Scientist: The surface this nanobody covers on AseR, a helix-turn-helix transcriptional repressor from Bacillales, is mostly helical, with adjoining loops and a little strand. It mixes aromatic side chains with many charged ones.

The target sequence is: MERTGVSAREAVPVLKLFGDRTRLSIALMLYQRECCVCEMVDVLDMSQPAVSQHLRKLRDAKVIVEDRRGQWVYYRLNRKSEFFSLVEHILESISVQETFKQKMDNSKNQNQC

The starting nanobody is: QVQLQESGGGLVQPGSSLRLSCAASGFTSKLIQMHWVRQAPGKGPEWVSSINVRWGSTNYATSVKGRFSISRDNPSKTLYLQMNSLRPEDSAVYYCAAHLPGGYGPGSLEFDYRGQGTQVTVSS

Modelled complex:
Amino acid sequence: MERTGVSAREAVPVLKLFGDRTRLSIALMLYQRECCVCEMVDVLDMSQPAVSQHLRKLRDAKVIVEDRRGQWVYYRLNRKSEFFSLVEHILESISVQETFKQKMDNSKNQNQC
Amino acid sequence: QVQLQESGGGLVQPGSSLRLSCAASGFTSKLIQMHWVRQAPGKGPEWVSSINVRWGSTNYATSVKGRFSISRDNPSKTLYLQMNSLRPEDSAVYYCAAHLPGGYGPGSLEFDYRGQGTQVTVSS
Repeated sequence: MERTGVSAREAVPVLKLFGDRTRLSIALMLYQRECCVCEMVDVLDMSQPAVSQHLRKLRDAKVIVEDRRGQWVYYRLNRKSEFFSLVEHILESISVQETFKQKMDNSKNQNQC
Repeated sequence: QVQLQESGGGLVQPGSSLRLSCAASGFTSKLIQMHWVRQAPGKGPEWVSSINVRWGSTNYATSVKGRFSISRDNPSKTLYLQMNSLRPEDSAVYYCAAHLPGGYGPGSLEFDYRGQGTQVTVSS
């Protein structure tokens, strides 16, 4: 049962990571469901190396976890981190554009990374 | 905790319609997506349809698109699957499933919650 929030000391690294528009957008995608890199490349209209660089930063900070399935790698939010409640509250407070919703719903790269 | 309970299955003839219901109870306010998954005898589970409970957007497997319609009554938290033009290959146990934010998608079929299923049998 949670009675307190994340401390300021725990919050600062998370807030710094989310100060980047790309990393925040990746987290917003993963709030909805697991995603592979190809899906992120498509939805965010970025190169795969650029997306992978941001994923590494998020993973190293334990904000996300990866799950290798054969030759595909899927990412999810790390729901077991001590700061997940902060991550969850940040992400659920952010509205997304209709085009973002459409791209997430229509992504045909879910199983092709 | 969330509990999911399916109902509405049965034995019907090809071309018939059925409507499945899934009652959700417990702490449902954090659910972000709900799903229908089916499993025929001797086959692995197959994702059928999903609805985003916050955006309302829907998705369907190609095998059911145009014949099945997923919906949710937000006040009652009840998920529905309207199945039209049923075929013998639609025969399966149909499961209701759901996940919390940061959860799995239909590609993995690993959901935070799943019901016990309702049998649909389509035969002459």

How do the two meet?

Colleague: Every structure and outcome here is a computer prediction, not a measurement. Numbering runs sequentially along each chain and follows no antibody scheme. All three binder CDR loops gather around the target's Y31 to E34. CDR1 also reaches the target's E88, CDR2 lies against the helix carrying F100 and K101, and CDR3 extends to R76 and R79.

Scientist: The first round is Y104→G in CDR3, where the tyrosine rests against the target's E34 and R76 and hydrogen bonds to R76. What happens?

Colleague: Computed binding goes up, and the mutation is kept. G104 makes a backbone-to-backbone hydrogen bond with E34. Elsewhere, binder Q33 settles against target R33, and binder E110 forms a salt bridge with R76, though it also nears the target's like-charged D67. Glycine's small size and flexibility may let the loop seat itself differently.

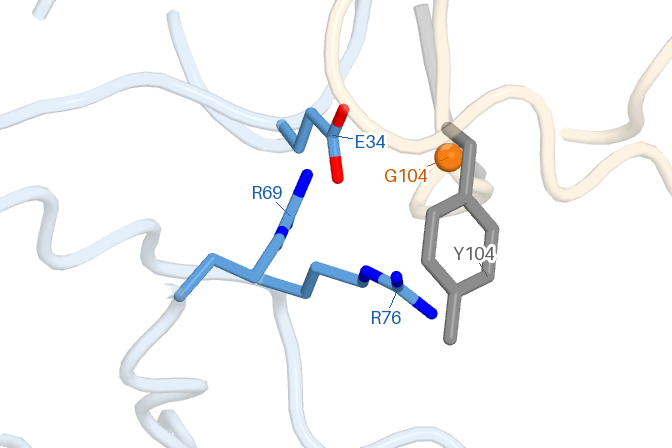
Y104→G is shown near target E34, R69 and R76, with the old side chain gray, the new one orange and target residues blue. The close-ups each come from a single predicted structure, whose polar contacts are dashed; some don't hold up in repeat predictions, and the text doesn't count them.

Scientist: What about L100→Y in CDR3? The leucine only grazes the target's R79.

Colleague: Computed binding stays about level, so leucine remains. Tyrosine also just brushes R79, which suggests that neither side chain contributes much to the interface.

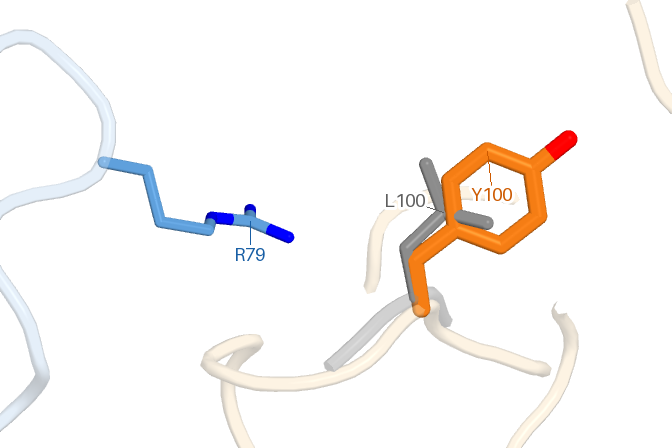
L100→Y is shown beside target R79.

Scientist: In CDR2, W55 lies against the target's Q32, F100, K101 and M104. How does W55→L fare?

Colleague: It is predicted to bind more weakly than the best design so far. Leucine keeps only the contact with K101. It is still hydrophobic, but probably too small to span the patch that the broad indole ring covers.

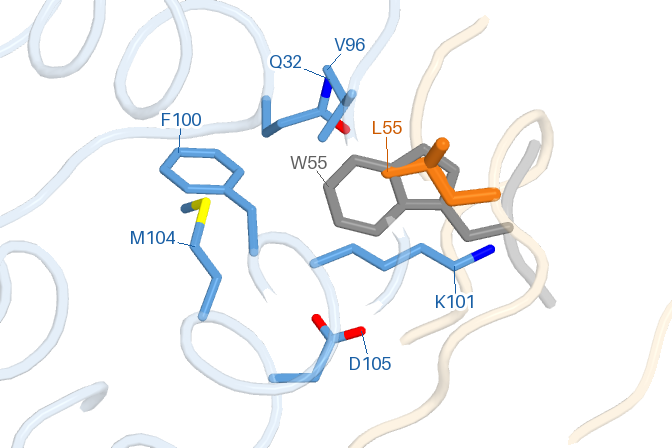
W55→L is shown among target Q32, V96, F100, K101, M104 and D105.

Scientist: Binder G104 has its backbone hydrogen bond to the target's E34. What does G104→S do?

Colleague: Computed binding goes down. Serine makes only glancing contact with E34 and R76, and the backbone bond is gone. Binder S108 also loses a hydrogen bond to E34, and binder E110 its salt bridge with R76. Even a small side chain may disturb the loop shape that glycine allows.

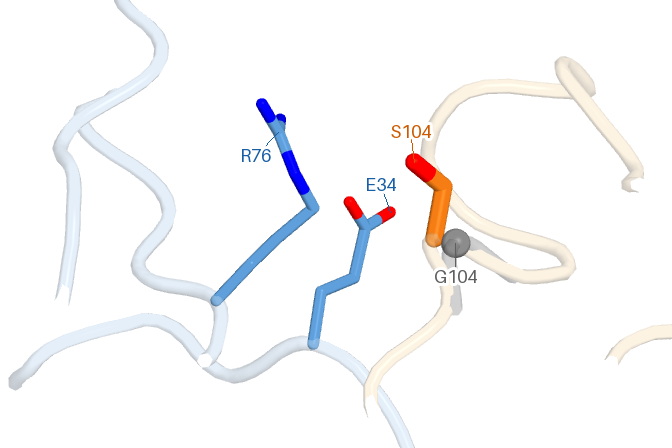
G104→S is shown with target E34 and R76.

Scientist: And G104→R, replacing that same E34-bonded glycine?

Colleague: This variant is predicted to bind more weakly, so glycine stays. Arginine lies against target E34 and R76 and forms salt bridges with E34 and D67, but it sits close to the target's positive R69 and R76. Binder Q33 comes off target R33, and binder S108 loses its backbone bond to E34. Repulsion and rearrangement plausibly outweigh the new charge pairs.

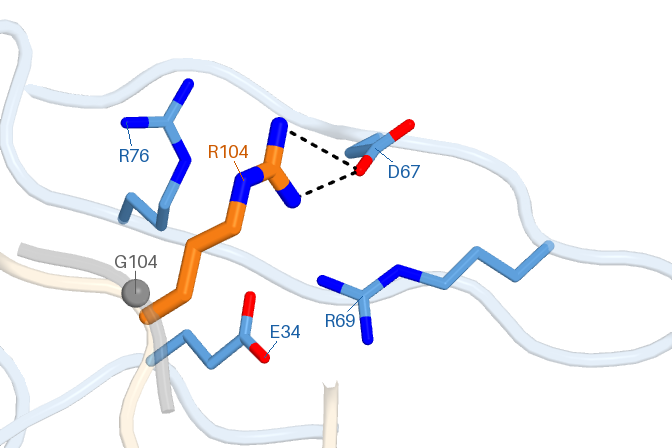
G104→R is shown with target E34, D67, R69 and R76.

Scientist: In CDR1, Q33 leans on the target's R33. What comes of Q33→Y?

Colleague: The nanobody is predicted to bind more tightly, and this becomes the best design so far. Tyrosine lies against the same arginine, perhaps offering it a broader, flatter surface. Binder S108 loses its hydrogen bonds to target E34, while binder E110 is no longer close to target D67, which may ease some repulsion.

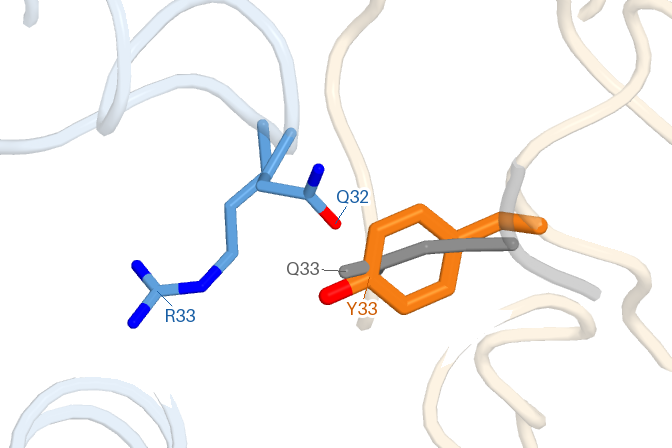
Q33→Y is shown beside target Q32 and R33.

Scientist: G102 in CDR3 shares a backbone hydrogen bond with the target's Y31. How does G102→W turn out?

Colleague: Computed binding goes down sharply. The backbone bond survives, and tryptophan touches target Y31, L77, R79 and F84, while binder Y33 gains a hydrogen bond to target R33. However, binder R54 loses its salt bridge with target E92, and binder P101 its backbone bond to R79. Making room for the ring probably shifts the binder, so added contact need not mean a better fit.

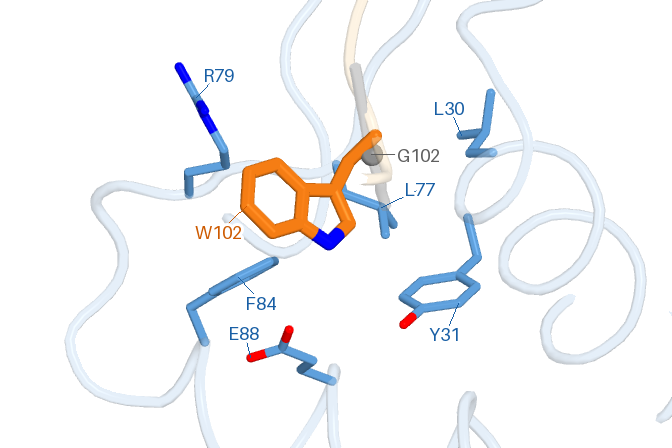
G102→W is shown among target L30, Y31, L77, R79, F84 and E88.

Scientist: This round repeats G104→R, now with Y33 in the binder. Here the glycine only skims the target's R33 and E34. What is the result?

Colleague: There is essentially no change in computed binding, and glycine is retained. Arginine rests on target E34 and R76, near the like-charged R69, and binder G102 gains a backbone hydrogen bond to R76. Glycine has no backbone bond to E34 in this setting, so there may be less to lose by replacing it.

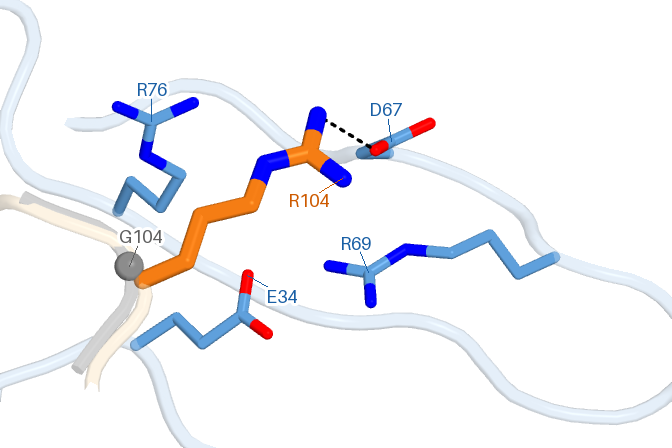
G104→R is shown near target E34, D67, R69 and R76.

Scientist: H99 in CDR3 starts out hydrogen bonded to the backbone of the target's Q32, but by now hardly reaches it. What about H99→D?

Colleague: Up goes computed binding, and D99 joins G104 and Y33 in the best design so far. The aspartate has no lasting contact with the target, so the contacts do not explain the gain.

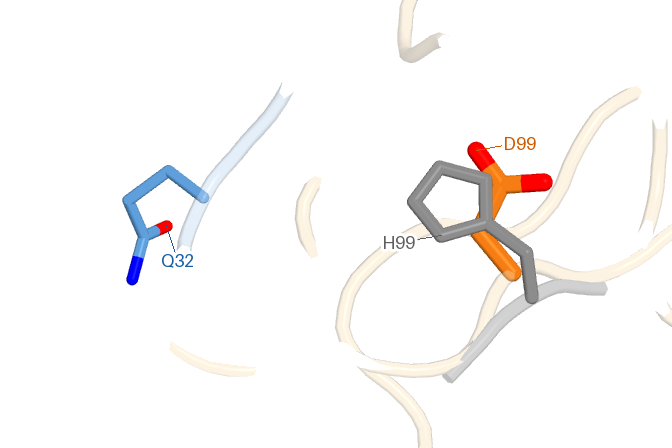
H99→D is shown with target Q32.

Scientist: P101 in CDR3 sits against the target's Y31, and its backbone hydrogen bonds to R79. What does P101→Y give?

Colleague: A design predicted to bind far more weakly. Tyrosine touches target Y31, F84 and E88, but the bond to R79 disappears and binder I32 loses its contact with Y31. Proline's compact, rigid ring may hold the loop in a shape that supports both interactions.

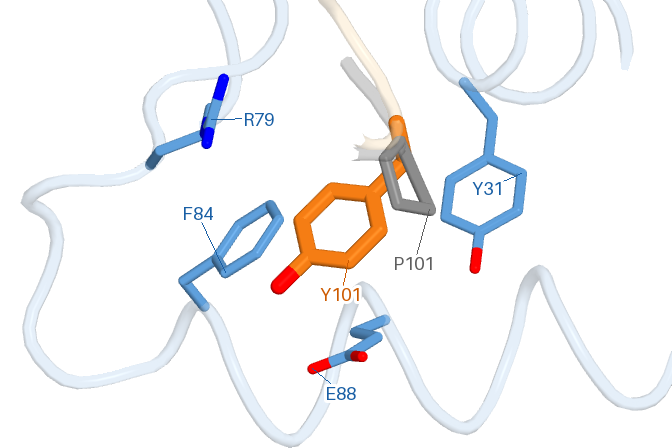
P101→Y is shown with target Y31, R79, F84 and E88.

Scientist: Further along CDR3, P106 rests on the target's K108 and hydrogen bonds to it through the backbone. How does P106→T do?

Colleague: With threonine, computed binding goes down. The new residue scarcely meets K108, and binder I32 comes away from target Y31. Proline probably both supplies a surface for the lysine and orients the backbone toward it.

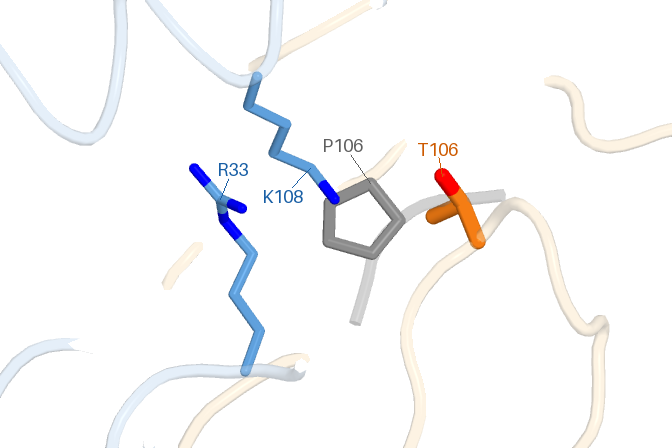
P106→T is shown beside target R33 and K108.

Scientist: Binder G104 now lightly brushes the target's R33, E34 and R76. What follows from G104→D?

Colleague: The variant is predicted to bind more weakly. Aspartate presses against E34, bringing negative charges together, and binder E110 loses its salt bridge with R76. Repulsion is a likely contributor, along with the loss of glycine's flexibility.

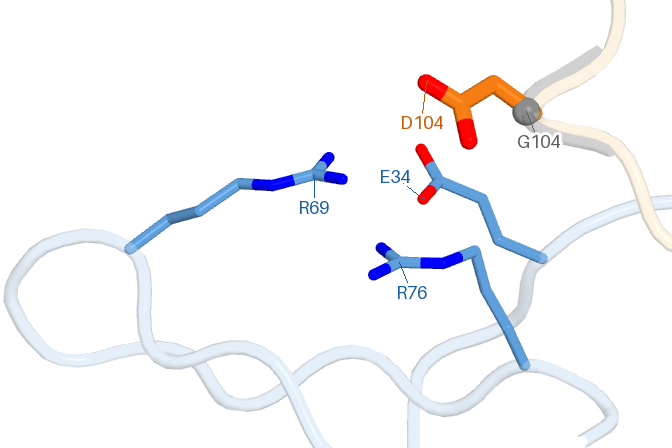
G104→D is shown with target E34, R69 and R76.

Scientist: Binder Y33 lies against the target's R33. What happens with Y33→E?

Colleague: Computed binding goes down steeply. Glutamate leaves R33 and forms a salt bridge with target K108, while binder P106 loses its backbone bond to that lysine. Binder N59 gains contact with K108, and binder S108 a backbone bond to target E34, without making up the difference. Since tyrosine outdoes both glutamine and glutamate, ring packing seems to suit this spot better than an opposite charge.

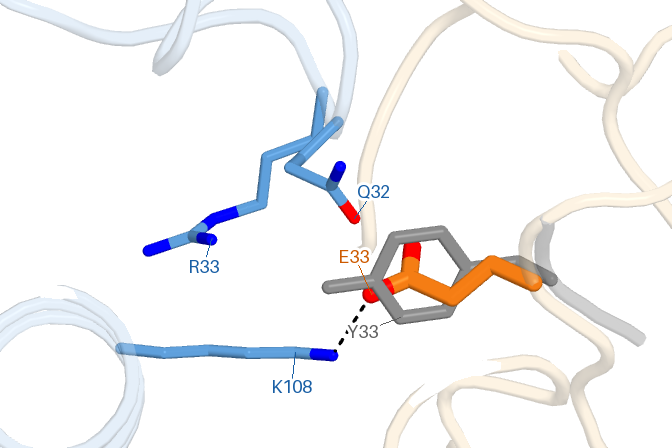
Y33→E is shown with target Q32, R33 and K108.

Scientist: Binder P101 still touches the target's Y31 and bonds to R79 through its backbone. What about P101→F?

Colleague: It is predicted to bind much more weakly. The complex cannot be placed reliably, so there are no new contacts to interpret. Together with the tyrosine result, this suggests that a large aromatic is a poor substitute for proline here.

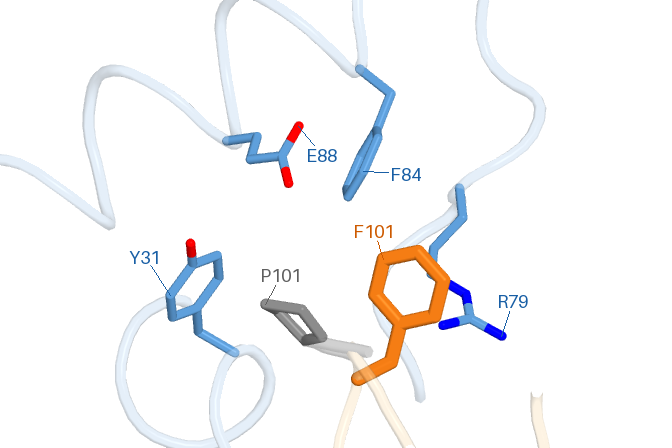
P101→F is shown laid onto the earlier design's pose, with target Y31, R79, F84 and E88.

Scientist: I32 in CDR1 nestles against the target's Y31 and Q32. How does I32→P fare?

Colleague: Computed binding goes down a long way. Proline keeps no stable contact with the target. It lacks isoleucine's reach, and its constrained backbone may also bend CDR1 right beside binder Y33.

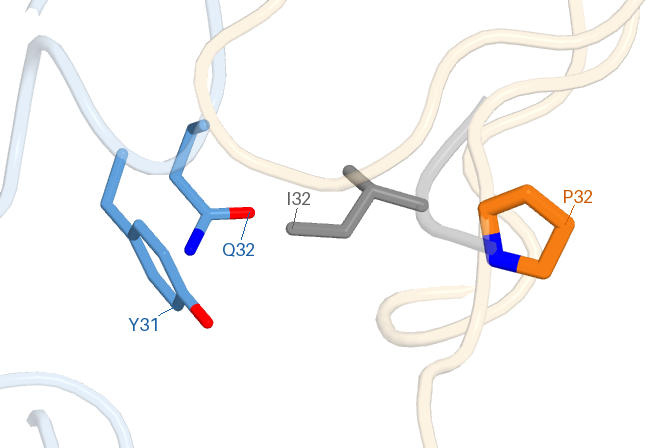
I32→P is shown beside target Y31 and Q32.

Scientist: Binder P106 has its packing and backbone hydrogen bond with the target's K108. What does P106→D do?

Colleague: This design is predicted to bind far more weakly, so proline stays. Aspartate forms a salt bridge with K108 in place of both earlier contacts. As with threonine, losing proline's shape is a plausible cause, and a charge pair that must compete with water may repay little of that cost.

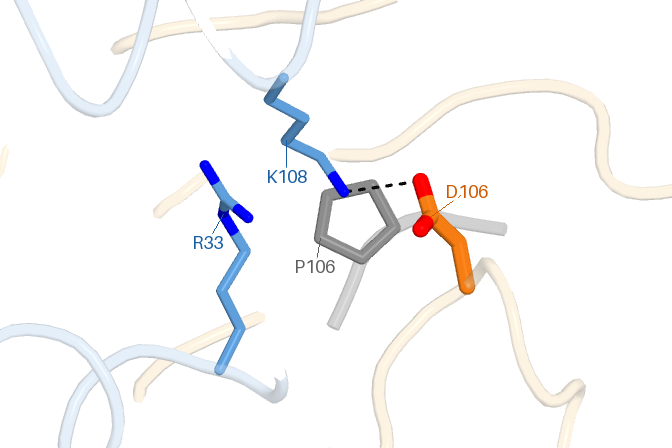
P106→D is shown with target R33 and K108.

Scientist: Which design comes out best overall?

Colleague: The one carrying Y104→G, Q33→Y and H99→D. It is predicted to bind far more tightly than the starting nanobody, and its interface is modelled with confidence.

Its sequence is: QVQLQESGGGLVQPGSSLRLSCAASGFTSKLIYMHWVRQAPGKGPEWVSSINVRWGSTNYATSVKGRFSISRDNPSKTLYLQMNSLRPEDSAVYYCAADLPGGGGPGSLEFDYRGQGTQVTVSS

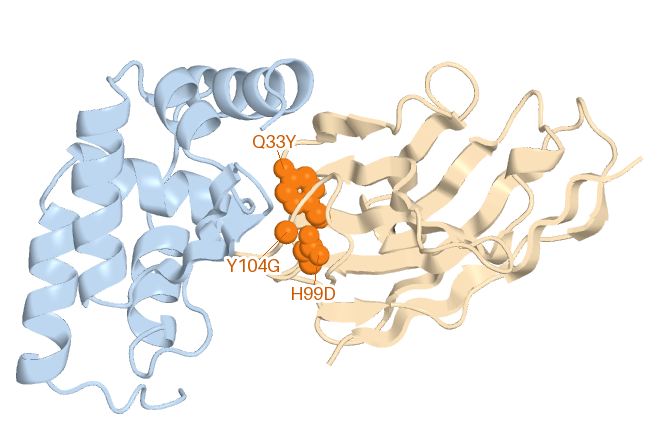
The whole final complex is shown with the target pale blue, the binder pale orange and the side chains that differ from the start as orange spheres.

Scientist: So what does this target want from a binder?

Colleague: The predictions favor a close fit around the target's Y31 to E34. On the binder, that means a branched hydrophobic side chain at 32, an aromatic ring at 33, proline at 101 and glycine at 102, with the backbones of G102 and G103 bonding to the target's own. Along the target helix from F100 to K108, they favor the broad ring of binder W55 and proline at 106. Glycine is the most dependable choice at binder 104, although arginine matches it in one setting, and aspartate is preferred to histidine at 99 for reasons that remain unclear.

Around this core, binder K30, R54, E110 and D112 pair with target E88, E92, R76 and R79, respectively, and binder N52, S57 and N59 hydrogen bond to target Q32, D105 and N109, though no round tests these positions directly. The predictions argue against bulky aromatics at binder 101 or 102, proline at 32, a smaller side chain at 55 and a negative charge at 104. They also disfavor trading the packing at 33 or 106 for a salt bridge to the target's K108.